Researcher: A glutamate near the start of a target helix meets both chains of this antibody Fv. The target is 2-oxo-4-hydroxy-4-carboxy-5-ureidoimidazoline decarboxylase from Pseudomonadota.

Target sequence: MSVSDGRRMSLTELNALPGDELVRRLGSVFEHSPWVAEGAGAARPFADFDAAHAAMMSVVLARSVDDQIAFLRAHPRLASRSRREAALAVESQAEQKAAGLDGVEEEKGELLDLLNRQYEERFGFPFIIAARENTIDSIIEALRRRMTASRDEEIAEALRQIATITRWRLGDLLETER

Starting design, numbered sequentially along each chain: VH: EVQLQQSGAELVKPGASVKLSCTASGFSITDYSIHWVKQRPEQGLEWIGRINAENSHTKYDPKFQGKATITADTSSNTAYLQLSSLTSEDTAVYYCARLFYTSYWGQGTTLTVSS VL: DIVLTQSQKFMSTSVGDRVSVTCKASQNILYFLAWYQQKPGQSPKALIYSAVQRQSGVPDRFTGSGSGTDFTLTISNVQSEDLAEYFCQQFFSFPLTFGGGTKLEIK

A model of the two together, with the target as the first chain:
Amino acid sequence: MSVSDGRRMSLTELNALPGDELVRRLGSVFEHSPWVAEGAGAARPFADFDAAHAAMMSVVLARSVDDQIAFLRAHPRLASRSRREAALAVESQAEQKAAGLDGVEEEKGELLDLLNRQYEERFGFPFIIAARENTIDSIIEALRRRMTASRDEEIAEALRQIATITRWRLGDLLETER
Amino acid sequence: EVQLQQSGAELVKPGASVKLSCTASGFSITDYSIHWVKQRPEQGLEWIGRINAENSHTKYDPKFQGKATITADTSSNTAYLQLSSLTSEDTAVYYCARLFYTSYWGQGTTLTVSS
Amino acid sequence: DIVLTQSQKFMSTSVGDRVSVTCKASQNILYFLAWYQQKPGQSPKALIYSAVQRQSGVPDRFTGSGSGTDFTLTISNVQSEDLAEYFCQQFFSFPLTFGGGTKLEIK
């Protein structure tokens, strides 16, 4: 995924992009899932920020549960700092820096790695949480709490977190916040 | 085929307890939480709680704490709702369900609490 | 707890009409709302999940719309078999909660 040209685009610009350019400009919003931007393009012109985000989420939510699990599996694990840095796209690294995860004490980082592995063994996809809303301590607590959920409950929770994360990412790319 | 088969209607006296059952077929209750929902005549649906049968972890609406106990038996693929200290306010239809995404509901069990 | 308000308790219609049932959430629940249909003497039946997604086997005349706090179930070309009570339900957070219901009646 290429980094944007450093300038936010307007909704009018987004609505006018050729299909391949739309995918390029929005491809980082959904982790390793450019098909989401491709599918959302059919709903253009978007009336506002919320409509654009809703169109993208609808592409994911219209898929079968098996496809949704595959989509979740495409997300990077919140693993050790060194592993996370090697595996993450630029936008994902920035989000983790904003939450203070790159400055976390090594002991908490190793605990987070252990809990992430346990979570992934249990559910078959990586732990997904909107890091901007959470501290390292609240992330650890959420991991422990969410470990008690059934798989269907946790798929729904992961998709709720994706909606929050992607709304922030789309807001970072567009001039209008929503 | 996904089905939730509930136990039959119950007529019980005030003060008694009752245990309603919900047997799943077409899926394992260790894979999907079983929810219980109360419906009184001409009234809305009230979520009672749910059980994750894999680890027996439960959650309840606070209104049903102390009234309802949800359990499960994974060997029979069956969830249970026990209601204690019955009063006329407990007269209702009780559903078990899988919720989230595509939902599936049992046929309902009518409980009548009468002297 | 998240409160779901269906302001209309009753709606009257005729076959062939278009009707809209509304549901308002007490807080932003994004897209995590379902719609159910319940006919007299029957269990609830799922119509819509995730605010806008029609469950398999549900006729195209049922559509869900909205996000955040304001949600709508629209029934176009109403049929006699659509006469039922309609409920919204949120699955954003526990405890799960339901709207109070809207009864759709024949004129």
């Amino acid at each position: 995924m290429s980094v944007s040209d450093g300038r936010r685009m307007s909704l009018t610009e987004l609505n006018a992009l050729p299909g391949d350019e739309l995918v390029r400009r929005l491809g980082s919003v959904f982790e390793h899932s450019p098909w989401v931007a491709e599918g959302a393009g059919a709903a253009r012109p978007f009336a506002d920020f919320d409509a654009a985000h809703a169109a993208m989420m609808s592409v994911v939510l219209a898929r079968s549960v098996d496809d949704q699990i595959a989509f979740l599996r495409a997300h990077p694990r919140l693993a050790s700092r060194s592993r996370r840095e090697a595996a993450l796209a630029v936008e994902s690294q920035a989000e983790q820096k904003a939450a203070g995860l790159d400055g976390v004490e090594e002991e908490k980082g190793e605990l987070l790695d252990l809990l992430n592995r346990q979570y992934e063994e249990r559910f078959g996809f990586p732990f997904i949480i909107a890091a901007r809303e959470n501290t390292i301590d609240s992330i650890i607590e959420a991991l422990r709490r969410r470990m008690t959920a059934s798989r269907d409950e946790e798929i729904a929770e992961a998709l709720r977190q994706i909606a929050t994360i992607t709304r922030w990412r789309l807001g970072d790319l567009l001039e209008t916040e929503r | 085929e996904v089905q939730l088969q509930q136990s039959g209607a119950e007529l019980v006296k005030p003060g008694a307890s009752v245990k309603l059952s919900c047997t799943a077929s077409g899926f394992s209750i260790t894979d999907y939480s079983i929810h219980w929902v109360k419906q009184r005549p001409e009234q809305g649906l009230e979520w009672i709680g749910r059980i994750n049968a894999e680890n027996s972890h439960t959650k309840y609406d606070p209104k049903f704490q102390g009234k309802a106990t949800i359990t499960a038996d994974t060997s029979s693929n069956t969830a249970y709702l026990q209601l204690s200290s019955l009063t006329s306010e407990d007269t209702a239809v009780y559903y078990c369900a899988r919720l989230f995404y595509t939902s599936y509901w049992g046929q309902g069990t009518t409980l009548t609490v009468s002297s | 707890d998240i409160v779901l308000t269906q302001s209309q308790k009753f709606m009257s219609t005729s076959v062939g009409d278009r009707v809209s049932v509304t549901c308002k959430a007490s807080q932003n629940i994004l897209y995590f709302l379902a719609w159910y249909q319940q006919k007299p003497g029957q269990s609830p039946k799922a119509l819509i999940y995730s605010a806008v997604q029609r469950q398999s086997g549900v006729p195209d005349r049922f559509t869900g719309s909205g996000s955040g706090t304001d949600f709508t179930l629209t029934i176009s070309n109403v049929q006699s078999e659509d006469l039922a009570e309609y409920f919204c339900q949120q699955f954003f957070s526990f405890p799960l909660t339901f709207g109070g219901g809207t009864k759709l009646e024949i004129k």

Modeller: The structures are computed rather than measured, and so is each change in binding, which reflects how a prediction model rates that variant's interface.

Researcher: What does heavy R50N, in CDR-H2, do?

Modeller: It is predicted to weaken binding greatly. Heavy R50 forms a salt bridge with that glutamate, target E153. The shorter, neutral asparagine yields no reliable model of the complex, so the lost charge pairing is only a likely cause. The starting design remains the parent.

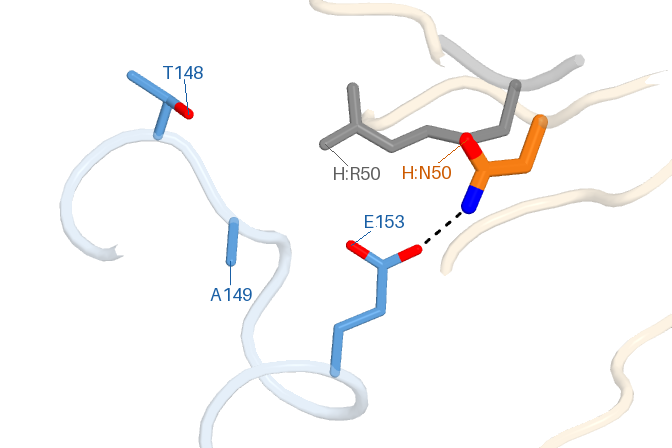
Heavy R50N near target T148, A149 and E153, with the old side chain gray, the new one orange and target residues blue. Here and below, any dashes link polar atoms that lie close in one sampled model; some don't hold up in repeat predictions, and the text doesn't count them.

Researcher: And light Y31L, in CDR-L1?

Modeller: This scores far above the parent and takes its place. Leucine gives up the tyrosine's hydrogen bonds to target H53 and the A54 backbone, but still rests against A54, M57 and L61. That hydrophobic helix face seems to suit a compact aliphatic side chain.

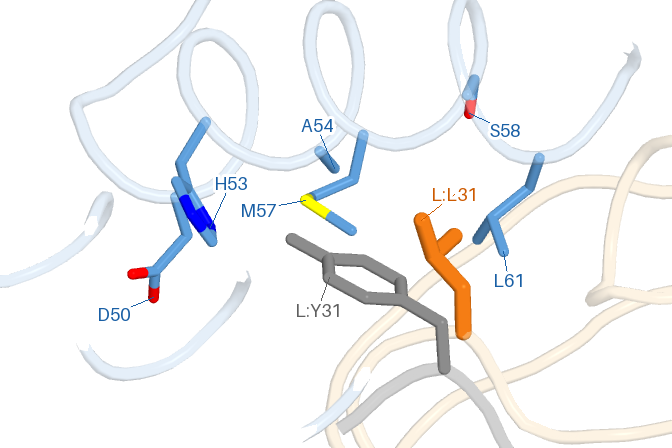
Light Y31L beside target H53, A54, M57 and L61.

Researcher: What about heavy N52H with light V52K?

Modeller: Together they are predicted to diminish binding, so neither stays. Histidine trades the asparagine's hydrogen bonds to the backbone of target T148 and A149 for one to R122, perhaps loosening the hold on that loop. Light 52 only grazes target S58 either way, though its share is unknown.

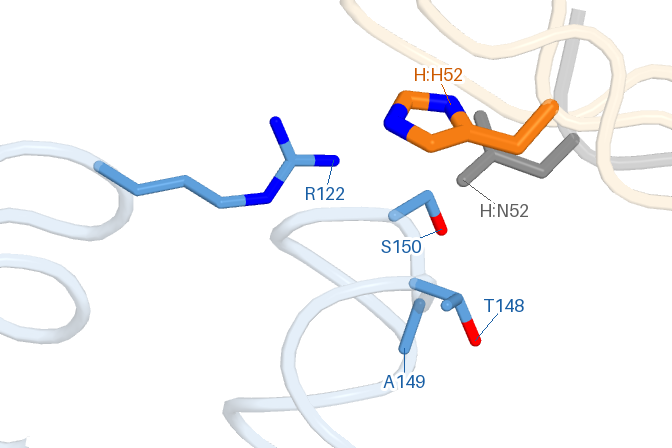
Heavy N52H with target R122, T148, A149 and S150.

Researcher: How do light S50I and light F92E fare?

Modeller: They score below the parent and are dropped. Isoleucine touches target L61 as serine does, and glutamate keeps the phenylalanine's packing and backbone hydrogen bond with target R160, forming no salt bridge. Heavy Y101 loses its bond to the target A156 backbone, but the replaced residues' contacts explain little.

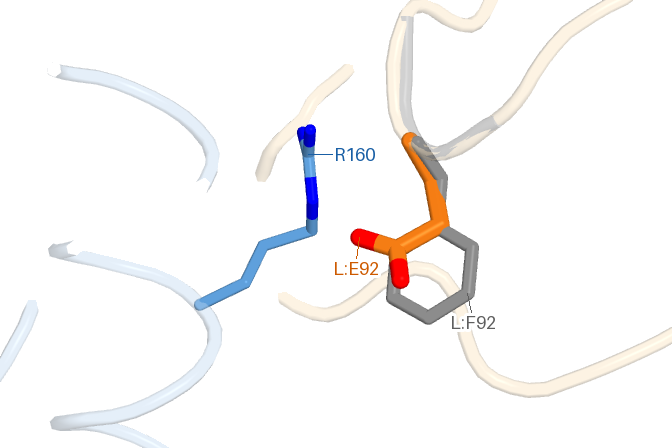
Light F92E next to target R160.

Researcher: Suppose heavy S33A, in CDR-H1, comes with light F94Y, in CDR-L3.

Modeller: That trial is predicted to boost binding, and both carry forward. The serine's hydrogen bonds to target S150 and E153 give way to alanine packing on E153 and bonding through its backbone to S150 and D152. Tyrosine keeps the ring contact with target E153 and adds a hydrogen bond, while heavy D31 gains a backbone bond to target D152. The glutamate may simply change partners as CDR-H1 settles closer, but neither replacement is isolated.

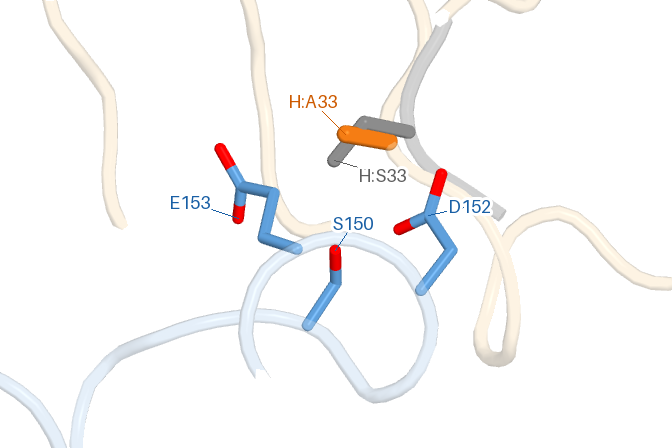
Heavy S33A among target S150, D152 and E153.

Researcher: What happens with light Q53K, in CDR-L2?

Modeller: It is predicted to weaken binding, and the parent stands. Lysine still touches target A62 but loses the glutamine's hydrogen bond to the S58 backbone, a plausible anchor on that helix. Heavy D31 also loses its bond to target D152.

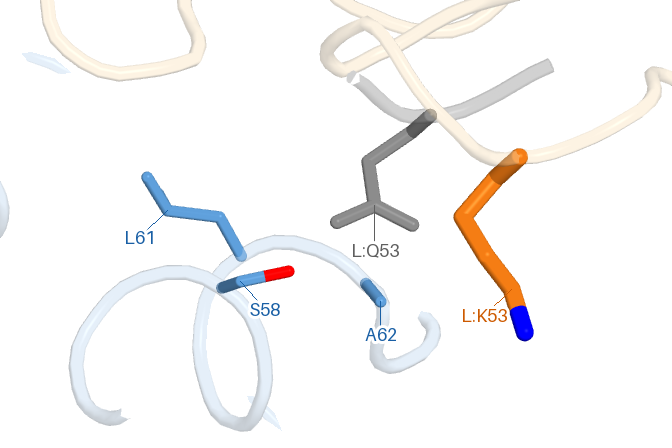
Light Q53K alongside target S58, L61 and A62.

Researcher: And light Q53K together with light F91W?

Modeller: The pair scores about level with the parent, which is retained. Lysine again lacks the bond to target S58, while light 91 exchanges a backbone hydrogen bond to target R160 for packing on A156. Since lysine alone scores lower, the larger ring appears to compensate.

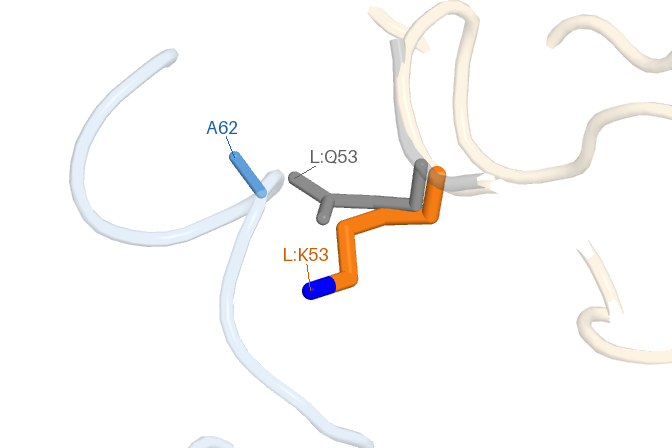
Light Q53K near target A62, with the old binder laid onto the new pose.

Researcher: What of heavy E54D and heavy H57S, both in CDR-H2?

Modeller: They score below the parent and are left behind. Aspartate preserves the salt bridge to target R122, whereas serine hardly reaches T148, where histidine packs. Reduced coverage of the loop may matter, though both side chains shorten at once.

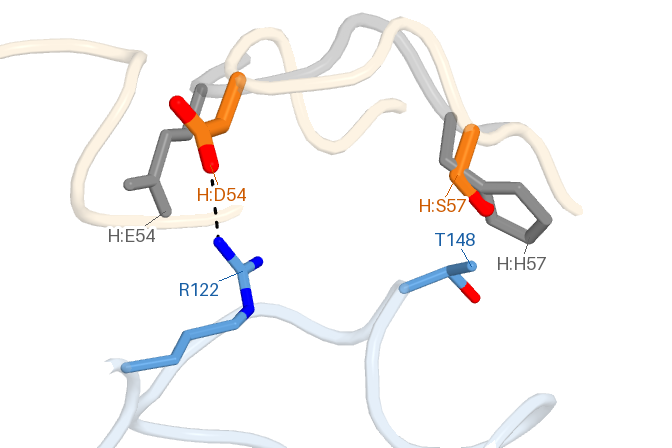
Heavy E54D and H57S with target R122 and T148.

Researcher: How does heavy A33S do with light L31F?

Modeller: It is predicted to diminish binding sharply, so the parent holds. Serine restores its earlier bonds to target S150 and E153, and the backbone bonds from heavy 31 and 33 to target D152 disappear. Phenylalanine contacts target A54, M57 and L61 as leucine does, but light L30 and F32 leave target A163. Either replacement could be unseating its loop.

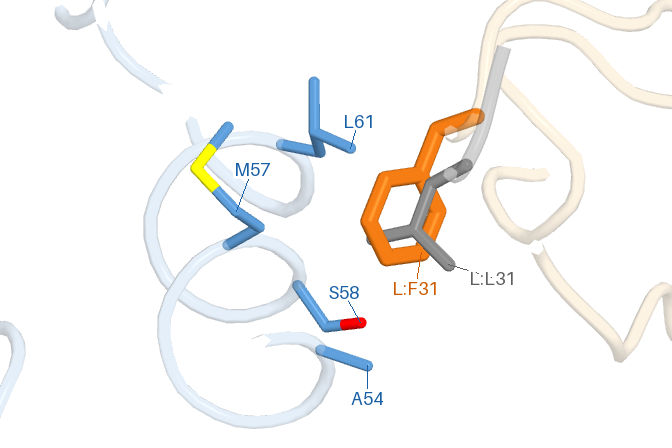
Light L31F against target A54, M57, S58 and L61.

Researcher: What about heavy R50Y with heavy Y101V, in CDR-H3?

Modeller: This scores far below the parent and is discarded. Tyrosine at heavy 50 lies against target E153 but cannot supply the arginine's salt bridge. Valine has no lasting contact, whereas heavy Y101 reaches target V65, I155 and A156. Lost charge and lost reach may both contribute.

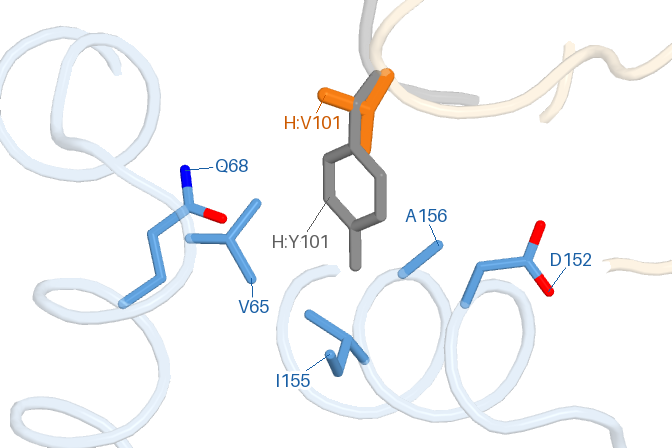
Heavy Y101V with target V65, Q68, I155 and A156.

Researcher: And heavy F100L with light L31W?

Modeller: These are predicted to weaken binding greatly, and neither is kept. At heavy 100, packing shifts from target E153 and A156 to D152 and E153. Tryptophan covers the same patch as light L31, yet its neighbors again lose target A163. Bulk at light 31 may displace CDR-L1, although this trial cannot separate the two effects.

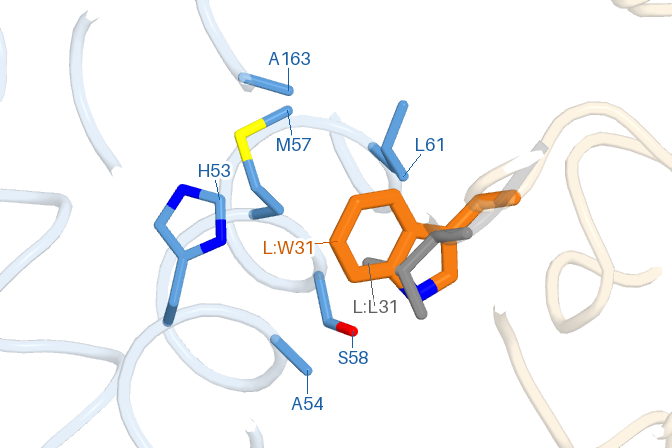
Light L31W amid target A54, M57, L61 and A163.

Researcher: What follows from light F32D and light S50Y?

Modeller: They are predicted to strengthen binding, giving a new parent. Phenylalanine leans on target R160 and A163; aspartate keeps the R160 contact and adds a salt bridge. Tyrosine, like serine, meets target L61, but offers it more nonpolar surface. Either or both could account for the gain.

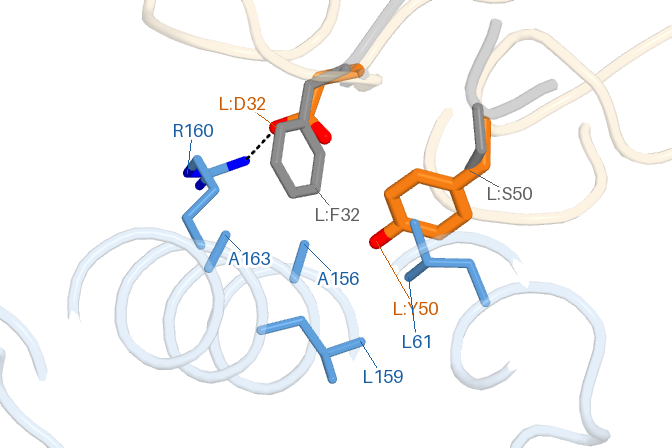
Light F32D and S50Y with target L61, R160 and A163.

Researcher: How about heavy A33N alone?

Modeller: It scores far below the parent, so alanine stays. Alanine sits against target E153 with its backbone bonded to S150 and D152. Asparagine may be too large there, but its complex is too uncertain to show contacts.

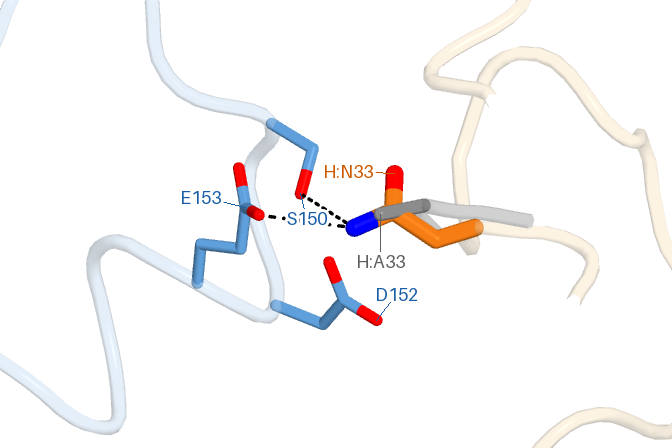
Heavy A33N near target S150, D152 and E153.

Researcher: And heavy A33S with light Q53R?

Modeller: The combination is predicted to diminish binding and is not adopted. Serine again bonds to target S150 and E153 while the backbone bonds to D152 vanish. At light 53, arginine bonds to the backbone of target L61 and R63 instead of S58. The recurring CDR-H1 pattern suggests a cost for serine, without clearing arginine.

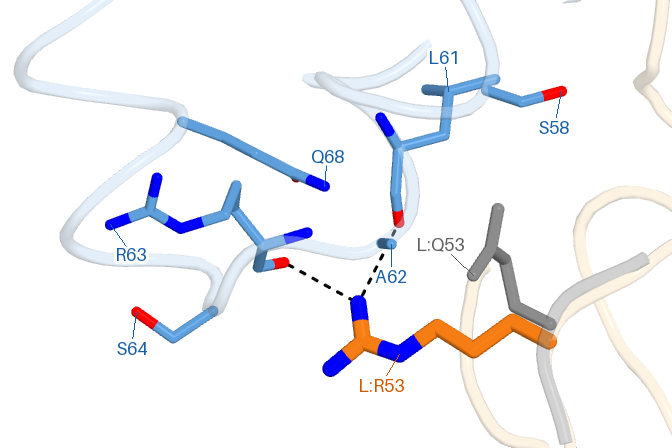
Light Q53R beside target S58, L61, A62 and R63.

Researcher: Which design is best overall?

Modeller: The one carrying heavy S33A with light Y31L, F32D, S50Y and F94Y. It scores far above the start, with a confidently predicted interface.

Its sequence: VH: EVQLQQSGAELVKPGASVKLSCTASGFSITDYAIHWVKQRPEQGLEWIGRINAENSHTKYDPKFQGKATITADTSSNTAYLQLSSLTSEDTAVYYCARLFYTSYWGQGTTLTVSS VL: DIVLTQSQKFMSTSVGDRVSVTCKASQNILLDLAWYQQKPGQSPKALIYYAVQRQSGVPDRFTGSGSGTDFTLTISNVQSEDLAEYFCQQFFSYPLTFGGGTKLEIK

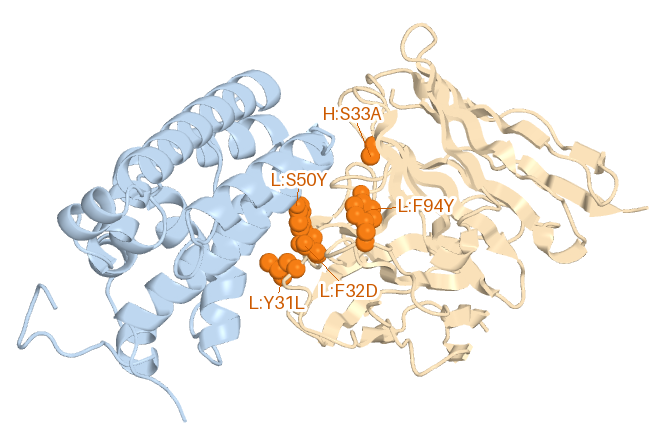
The whole final complex, with the target pale blue, the binder pale orange and side chains that differ from the start as orange spheres.

Researcher: So what does this target want from a binder?

Modeller: The predictions favor surrounding target E153 with a positive heavy R50, a small heavy A33 and a hydrogen-bonding light Y94, and covering target A54, M57 and L61 with an aliphatic light L31. They also favor an acidic light D32 at target R160 and an aromatic light Y50 on target L61. Those two are supported only as a pair, as are heavy A33 and light Y94.

They favor keeping the amides of heavy N52 and light Q53 for the target's backbone, and the rings of heavy H57, F100 and Y101 for packing, though the evidence for those heavy positions comes from paired replacements. They argue against losing the charge at heavy 50, enlarging heavy 33, or placing an aromatic ring at light 31.